# Reshaping a nanobody against a metal-sulfur cluster assembly factor

The target is a metal-sulfur cluster assembly factor from a Betaproteobacteria bacterium.

Target sequence: MIEPIPEHERTGPEWEALRSVIDPELGVNIVDLGLVYGLQRDGDVVRLQVTMTTPACPLTGVIEDDIDAALKALEGVSHVDLEWVWEPPWDPSMMSDSARALLGR

Starting nanobody, numbered sequentially along the chain: QVQLVESGGGLVQPGGSLRLSCAASGFTFSKAPLNWYRQVPGQGLEWVTSINIYGKTYYADSVKGRFTVSRDNPKSTVSLQMNSLKPEDTGVYYCMADTFYDESEYHWGQGTQVTVSS

A model of the two together, with the target as the first chain:
């Protein structure tokens, strides 16, 4: 079972880059929404496990393209291995406190 | 100290235009996503637009096609051009920066009032 990484451990250049990826429906970055369940760097490869607030296939392509672009802008990153995951199902408790306040939840 | 100062608000008639500006200091501007939010009277904060560190822009449906966000990294400013303004655009507009230095905290300006009224 993948556990969400604690908010204060979401640090480093890969996490910073992902804060530039905005969910276009909610207007909040995917890190603060708690959509990134895991992230691992192995040399020039970044592997991550990502979910959505709802299982909507068309939006995964848009978010995937933004993630790929953001991570490949980092020095030394040539490949992004994104895995879409649905367990555990996302829920509002996975958002940062700041994002929950912004969205009124 | 992080500082964000909005300017350019005012009273404008429906169909008019305004350009908001936000001057930033105290952080590495080019590494921070920038956002505009507005506080509508009697309601909570509403997201308006974002611009990420690569220059990609995102807009709320209610402003898409009428508002344009831009950033000038050398000048550490983010701007919001608002065209075809409507009474429902009335509110206090805040710029906000998501800085890496404070992972759990957004940084907000003090806001600038926009009033669209005949």
């Amino acid at each position: 079972m993948i556990e969400p990484i604690p908010e204060h451990e979401r640090t480093g250049p890969e996490w910073e880059a992902l804060r530039s990826v905005i969910d276009p429906e909610l207007g909040v970055n995917i890190v603060d929404l708690g959509l990134v369940y895991g992230l691992q760097r192995d040399g020039d490869v970044v592997r991550l496990q990502v979910t959505m607030t709802t299982p909507a296939c068309p939006l995964t392509g848009v978010i995937e393209d933004d993630i790929d672009a953001a991570l490949k802008a980092l020095e030394g990153v040539s490949h992004v291995d994104l895995e879409w995951v649905w367990e555990p199902p996302w829920d509002p408790s996975m958002m940062s406190d700041s994002a929950r306040a912004l969205l009124g939840r | 100290q992080v500082q964000l100062v909005e300017s350019g608000g005012g009273l404008v008639q429906p169909g008019g235009s305004l350009r908001l500006s936000c001057a930033a200091s105290g952080f590495t501007f080019s590494k921070a996503p920038l956002n505009w939010y507005r506080q509508v009277p009697g309601q909570g904060l509403e997201w308006v637009t974002s611009i990420n560190i690569y220059g990609k822009t995102y807009y709320a449906d209610s402003v898409k096609g009428r508002f344009t966000v831009s950033r000038d990294n050398p000048k550490s400013t983010v701007s919001l051009q608002m065209n075809s303004l409507k009474p429902e655009d009335t509110g206090v507009y805040y710029c906000m920066a998501d800085t890496f230095y404070d992972e759990s905290e957004y940084h907000w300006g003090q806001g600038t009032q926009v009033t669209v009224s005949s």

All structures and outcomes here are computed predictions, not laboratory measurements.

## CDR1 and CDR3

The first round tries P33I in the nanobody's CDR1, where the proline only grazes target R19 and S20. Is this version a better binder than the starting design? Yes, it is predicted to be. The isoleucine settles against target I22, and that hydrophobic contact probably outweighs the one lost between binder Y54 and target A73. This variant becomes the template, the best design so far, on which further substitutions are made.

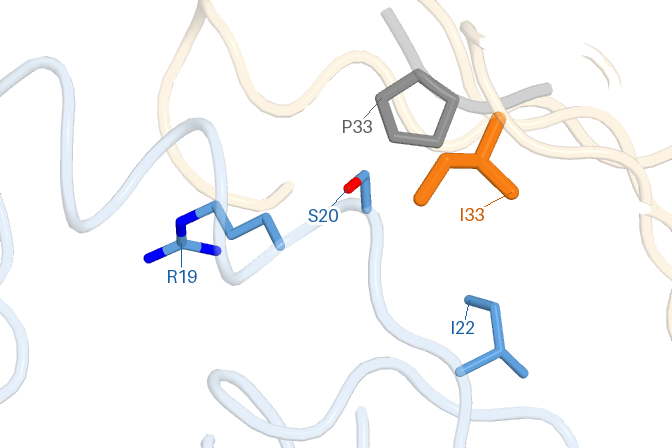
P33I beside target R19, S20 and I22, with the old side chain gray, the new one orange and target residues blue. Here and below, any dashes link polar atoms that lie close in one sampled model; the text counts only contacts that most of the models share.

In CDR3, S104 hydrogen-bonds through its backbone to target S98. Would S104Y outcompete the template? No, it is expected to lose. The tyrosine finds no lasting contact and the bond disappears, although binder Y101 now reaches target E16. A large ring may keep the backbone from sitting close enough.

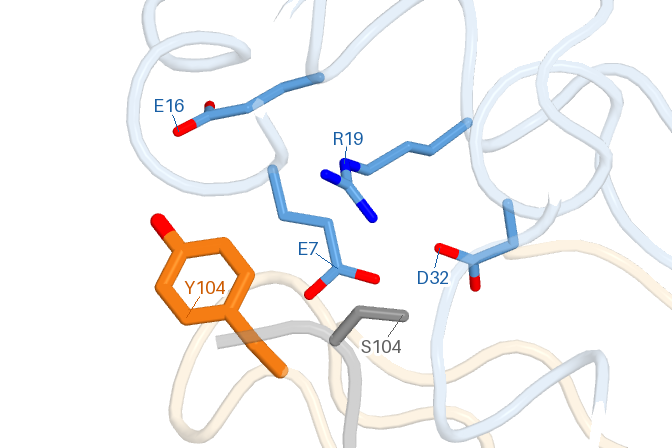
S104Y with target E7, E16, R19 and D32.

Y101, in the same loop, has no steady contact in the template. Is binding enhanced by Y101S? No, it is essentially unaltered in the prediction. Serine stays clear of the target too, so the ring seems to contribute little. The template keeps its tyrosine.

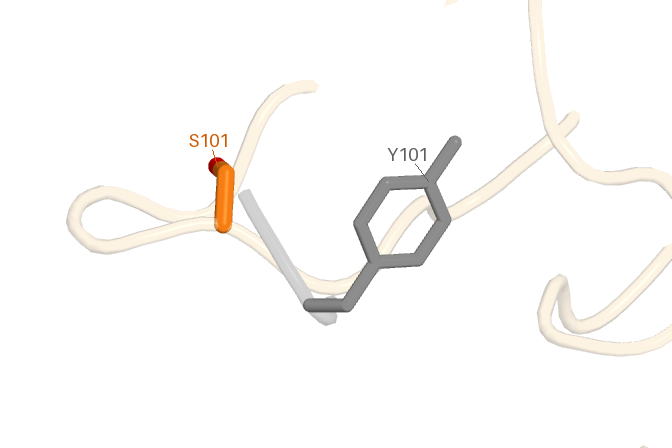
Y101S, with the old binder overlaid on the new pose and no target residue near enough to draw.

## CDR2 and its neighbors

Binder Y58 rests against target I22 and hydrogen-bonds to target D66. Is the effect of Y58F on affinity positive, negative or null? Negative, by prediction, and the variant cannot be placed reliably on the target. Phenylalanine lacks only the hydroxyl, which suggests that the bond to D66 helps anchor CDR2.

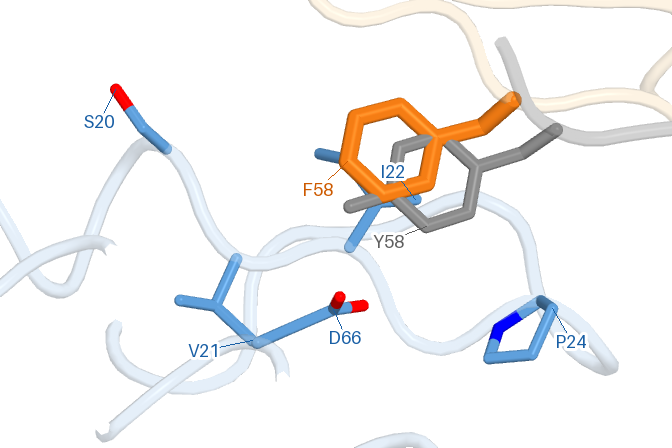
Y58F with target S20, V21, I22, P24 and D66.

The next round combines Y54F, Y58I and S104I. Binder Y54 leans on target S20, Y58 engages I22 and D66, and S104 bonds to S98. Is binding worse or better? It is predicted to be far worse, with no dependable binding pose. Losing the Y58 hydroxyl again is a plausible cause, but the blame cannot be divided among the three.

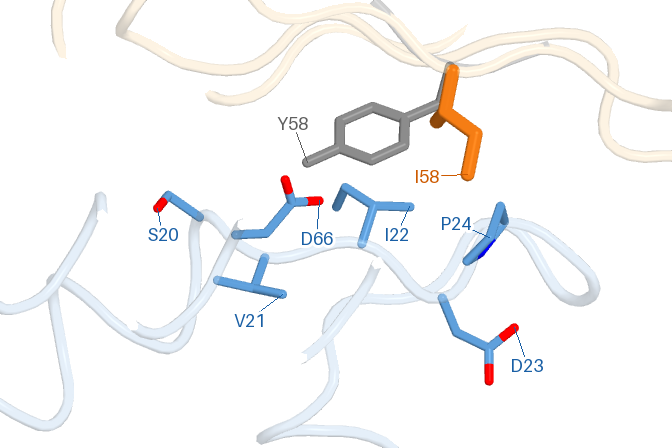
Y58I overlaid on the earlier design's pose, with target S20, I22, P24 and D66.

N35, in CDR1, just brushes target G27. Does N35E make a better binder than the template? No, it is modelled as a far poorer one, and its position on the target is uncertain. Glutamate is longer and charged, and it may be costly to bury beside a glycine that offers no compensating charge.

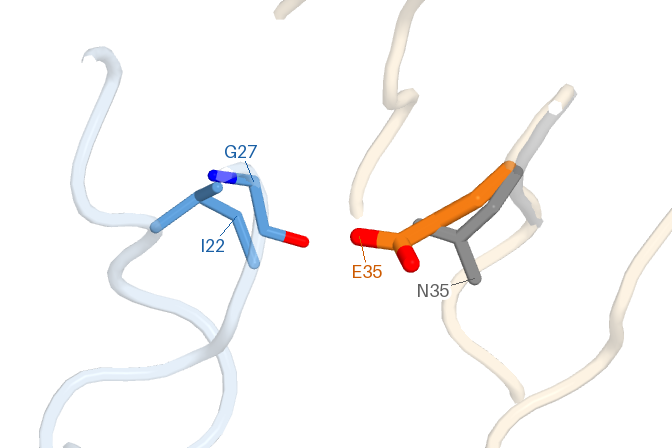
N35E overlaid on the earlier design's pose, with target I22 and G27.

## The C-terminal side of CDR3

S104I now comes alone, replacing the serine whose backbone bonds to target S98. Would it outcompete the template? No, it would plausibly lose, and no reliable pose emerges. Tyrosine and isoleucine both fall short here, so the position probably favors something small and polar.

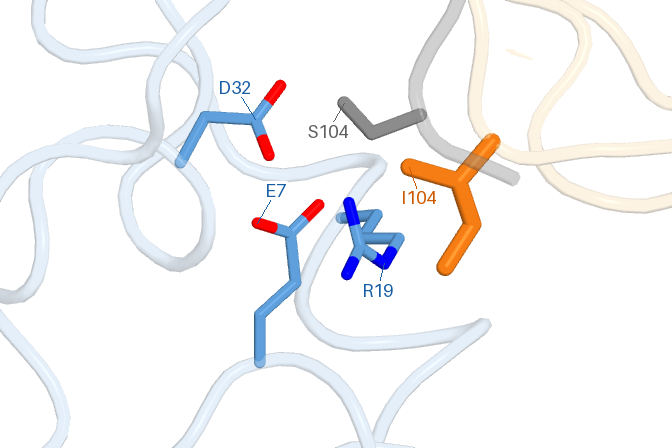
S104I with target E7, R19 and D32.

Binder Y106 hydrogen-bonds to target D32 and lies against target S98 and L102. Is binding enhanced by Y106L? No, predicted binding is diminished, and the pose is left in doubt. Leucine is hydrophobic enough for L102, but it likely cannot replace a broad ring tipped with a hydroxyl for the aspartate.

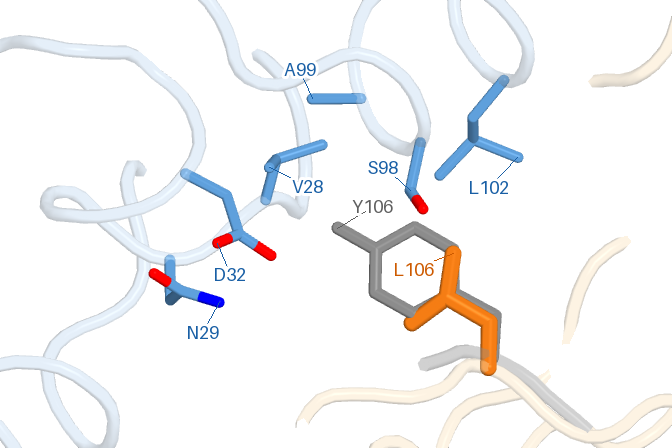
Y106L overlaid on the earlier design's pose, with target D32, S98, A99 and L102.

## Around target R19, S20 and I22

Binder I33 sits against target I22. Is the effect of I33T on affinity positive, negative or null? The computed effect is positive, and T33 enters the template. Threonine only skims target R19, S20 and I22, while binder Y54 regains target A73. A smaller branched residue may let CDR2 settle better, though proline also allowed the A73 contact, so the contacts do not fully explain the gain.

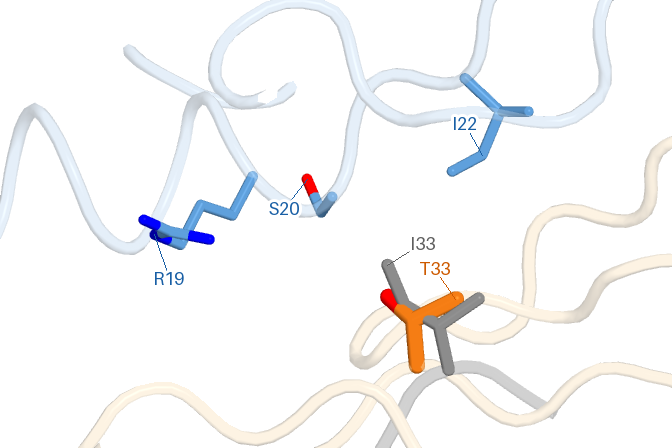
I33T with target R19, S20 and I22.

S50L, Y58R and S104G arrive together. Binder S50 lightly touches target I22 and G27, Y58 holds I22 and D66, and S104 bonds to S98. Is binding worse or better? Far worse, the prediction says, with no convincing placement. Arginine could in principle pair with D66, but it gives up the ring, and leucine may crowd position 50. Neither idea is tested separately.

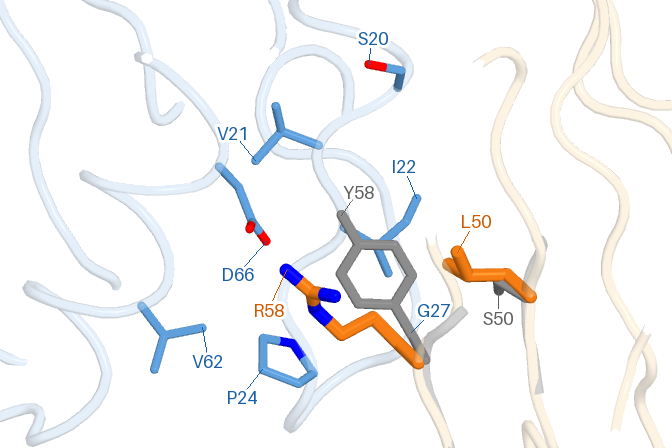
Y58R and S50L overlaid on the earlier design's pose, with target I22, P24, G27 and D66.

In CDR3, F100 lies against target E16. Is the F100H version a better binder than the template? Yes, it is predicted to be, and it is carried forward. Histidine contacts target R19 and S20 and hydrogen-bonds to the R19 backbone. A ring able to make polar bonds seems to suit this patch, even though binder D98 loses its salt bridge to R19.

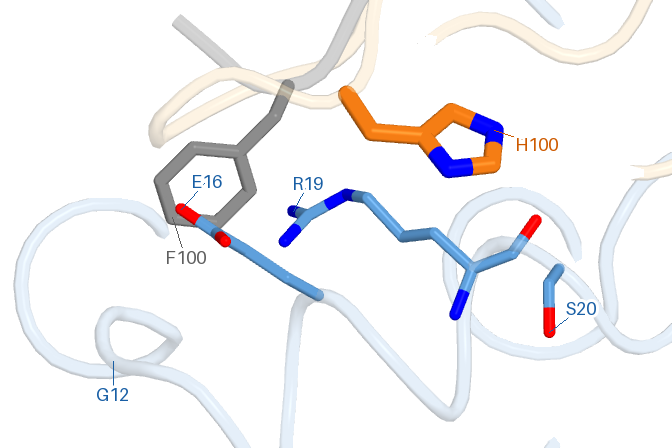
F100H with target G12, E16, R19 and S20.

I53, in CDR2, rests on target S20. Would I53Y outcompete the template? No, the modelled variant loses. Tyrosine still meets S20, and binder Y37 gains a bond to the backbone of target G27. However, binder Y54 and H100 both leave S20, and H100 loses its bond to R19. The larger ring probably displaces its neighbors.

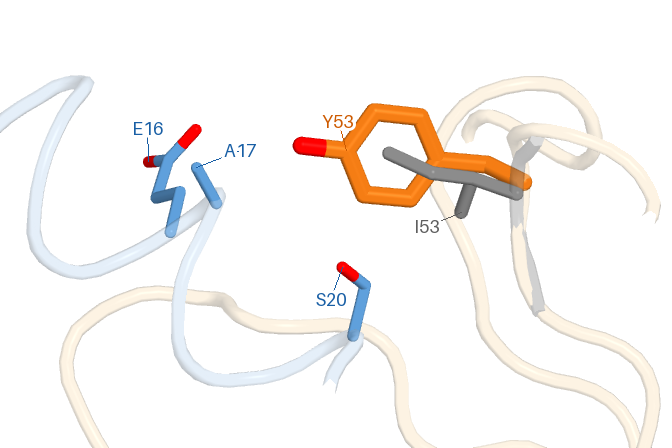
I53Y with target E16, A17 and S20.

## The CDR3 tip and the CDR2 flank

Another round makes H100Y, Y101S and D102G. Binder H100 engages target R19 and S20, while Y101 grazes E16 and D102 grazes R19. Is binding enhanced? Yes, predicted binding is enhanced, and all three join the template.

Y100 hydrogen-bonds to the backbone of target E7 and R10 and nestles against R10, T11 and R19. S101 stays free, and G102 skims target E7 and H8. Binder S104 adds a bond to target S98, Y106 reaches target A99, and E103 escapes a like-charge clash with target E7. Tyrosine's reach and glycine's flexibility may work together, but neither is isolated here.

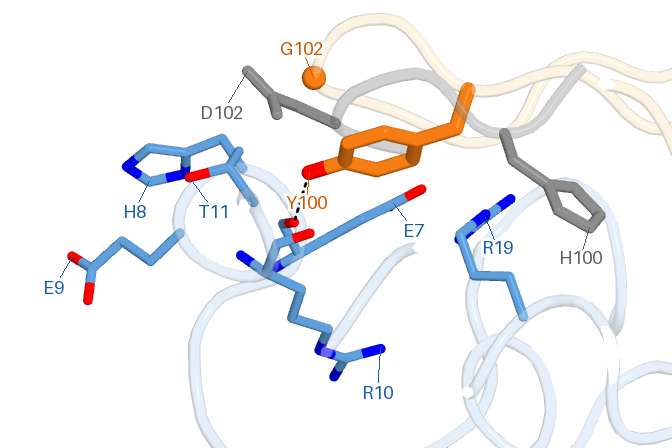
H100Y and D102G, with the old binder overlaid on the new pose, near target E7, H8, R10, T11 and R19.

M96, at the base of CDR3, makes only glancing contact with target L102. Does M96W affect affinity positively, negatively or not at all? The predicted effect is strongly negative, and no trustworthy pose is found. Binder Y37, Y106 and W108 already gather around L102, so there is probably no room for tryptophan.

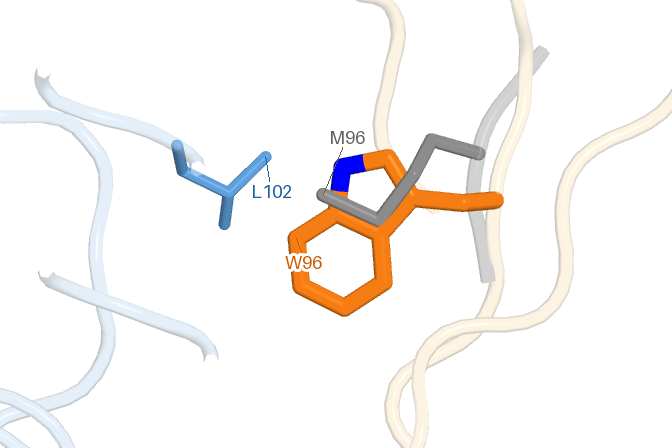
M96W with target L102.

Next come I53M, Y54N and Y100K. Binder I53 touches target S20, Y54 covers S20, A70 and A73, and Y100 grips the E7 to T11 stretch and R19. Is binding worse or better? Worse, as modelled. M53 and N54 keep only faint contacts, K100 retains just R19, and binder Y106 loses target A99. Giving up both aromatic surfaces likely matters, though their shares are unknown.

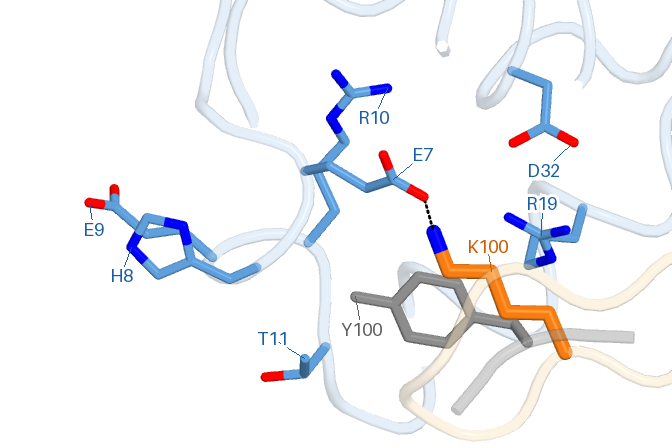
Y100K with target E7, R10, T11, R19 and D32.

S50G, Y54V and E103D each shorten a side chain. Binder S50 brushes target I22 and G27, Y54 spans S20, A70 and A73, and E103 grazes E7. Is this a better binder than the template? No, it is predicted to be far poorer. G50 and V54 make no lasting contact, D103 brings its negative charge near E7, and binder Y100 lets go of E7 and R10. New contacts from binder T33, Y37 and S104 apparently cannot offset these losses.

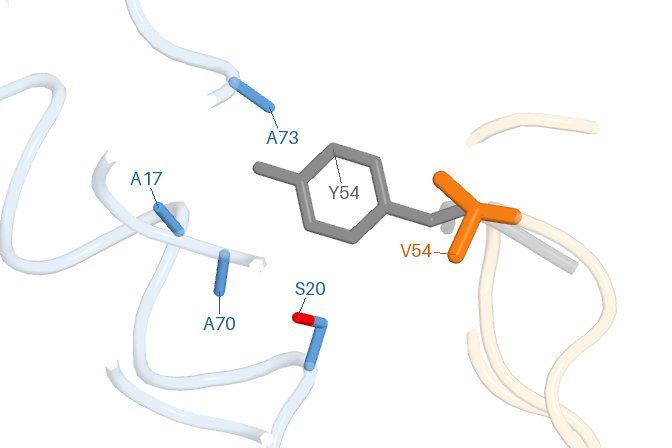
Y54V with target A17, S20, A70 and A73.

Binder T33 skims target R19, S20 and I22, N52 lies against S20 and bonds to its backbone, and E103 grazes E7. Would T33A, N52G and E103T together outcompete the template? No, they are expected to lose. T103 now rests on E7, but A33 and G52 hardly reach the target. Binder I53 gains target E16 and a backbone bond to S20, Y54 trades S20 and A70 for A17, and K56 loses its packing against D66. CDR2 seems to slip, perhaps because the asparagine no longer holds it in register.

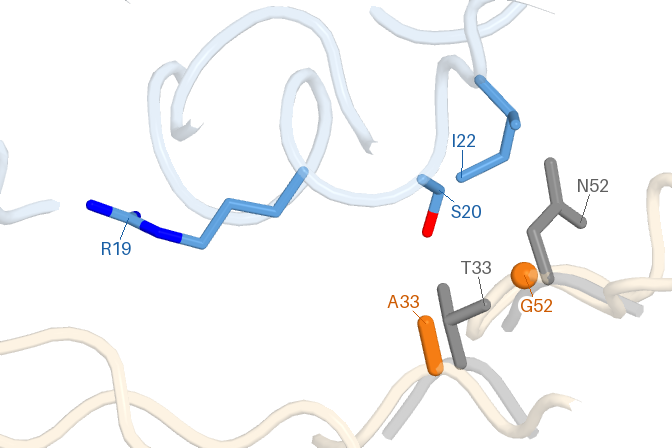
T33A and N52G with target R19, S20 and I22.

N52T, Y54K and Y100Q replace the binder's bond to target S20, its ring over A70 and A73, and its ring beside R10 and T11. Is binding enhanced? No, computed binding is greatly diminished. T52 touches S20 without the bond, K54 finds no stable partner, and Q100 keeps only R19. Binder S104 also loses hydrogen bonds to target E7, S96 and S98. Flexible polar chains appear to be poor stand-ins for these rings, although the substitutions cannot be judged individually.

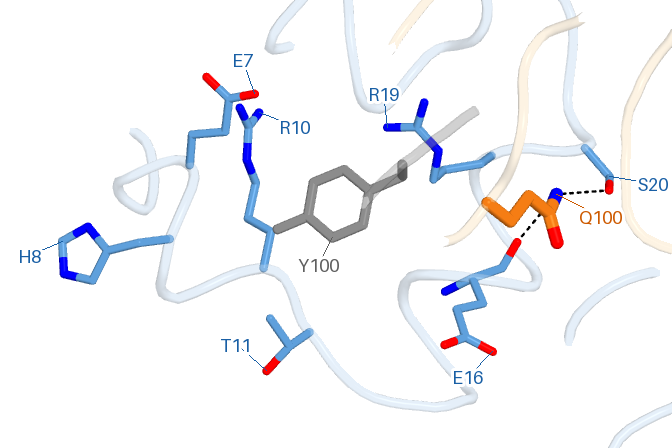
Y100Q with target E7, R10, T11, E16 and R19.

In CDR3, T99 has no steady partner, G102 skims target E7 and H8, and E105 brushes target S98. Is the effect of T99S, G102T and E105V on affinity positive, negative or null? Negative, in the prediction. The new residues touch the target only lightly. Binder Y100 swaps target E7 and R10 for E16 and the G12 backbone, while S104 gains a bond to R19. Replacing the glycine may reshape the turn that aims Y100, but the other substitutions could contribute.

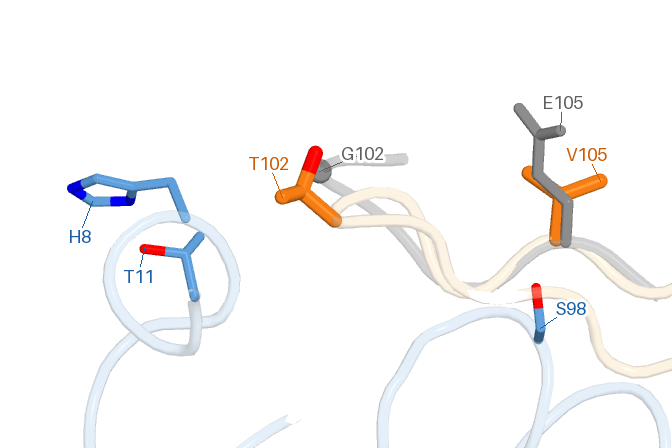
G102T and E105V with target H8, T11 and S98.

## What this target wants

The best design overall is the template from round 13, carrying P33T, F100Y, Y101S and D102G. It is predicted to bind far better than the starting nanobody, with a confidently modelled interface.

Its sequence: QVQLVESGGGLVQPGGSLRLSCAASGFTFSKATLNWYRQVPGQGLEWVTSINIYGKTYYADSVKGRFTVSRDNPKSTVSLQMNSLKPEDTGVYYCMADTYSGESEYHWGQGTQVTVSS

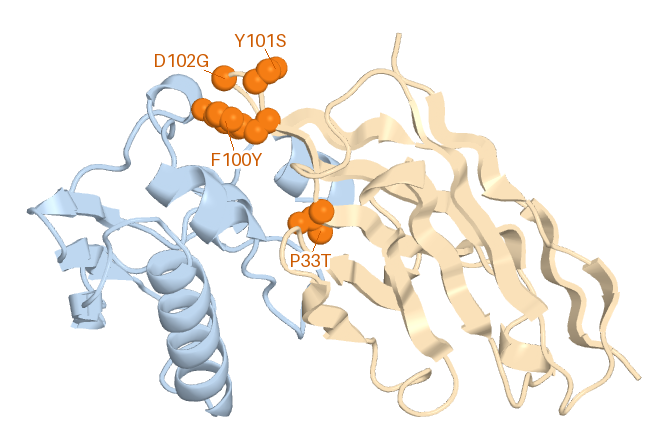
The final complex, with the target pale blue, the binder pale orange and side chains that differ from the start as orange spheres.

The predictions favor tyrosines that combine packing with hydrogen bonding: binder Y58 at target I22 and D66, Y106 at D32 and L102, and Y100 along the backbone of E7 and R10. Single substitutions support the first two, while the evidence for Y100 comes from combinations.

Around target S20, they favor binder N52 for its hydrogen bond, I53 over a bulkier ring, and an aromatic Y54 reaching A70 and A73, though 52 and 54 were never changed alone. Small residues suit the binder elsewhere: threonine at 33, serine at 104 and possibly glycine at 102. Position 101 accepts either tyrosine or serine.

The modelled interface also rests on residues that were never varied. Binder K31 and K56 form salt bridges with target E16 and D66, D98 bonds to N29, W47 covers P24 and G27, and Y37 and W108 meet L102.

The predictions argue against added bulk at binder positions 53, 96 and 104, glutamate at 35, and removing the hydroxyl at 58. They also favor preserving the network as a whole, since several variants gain a new contact yet fare worse as established ones slip away.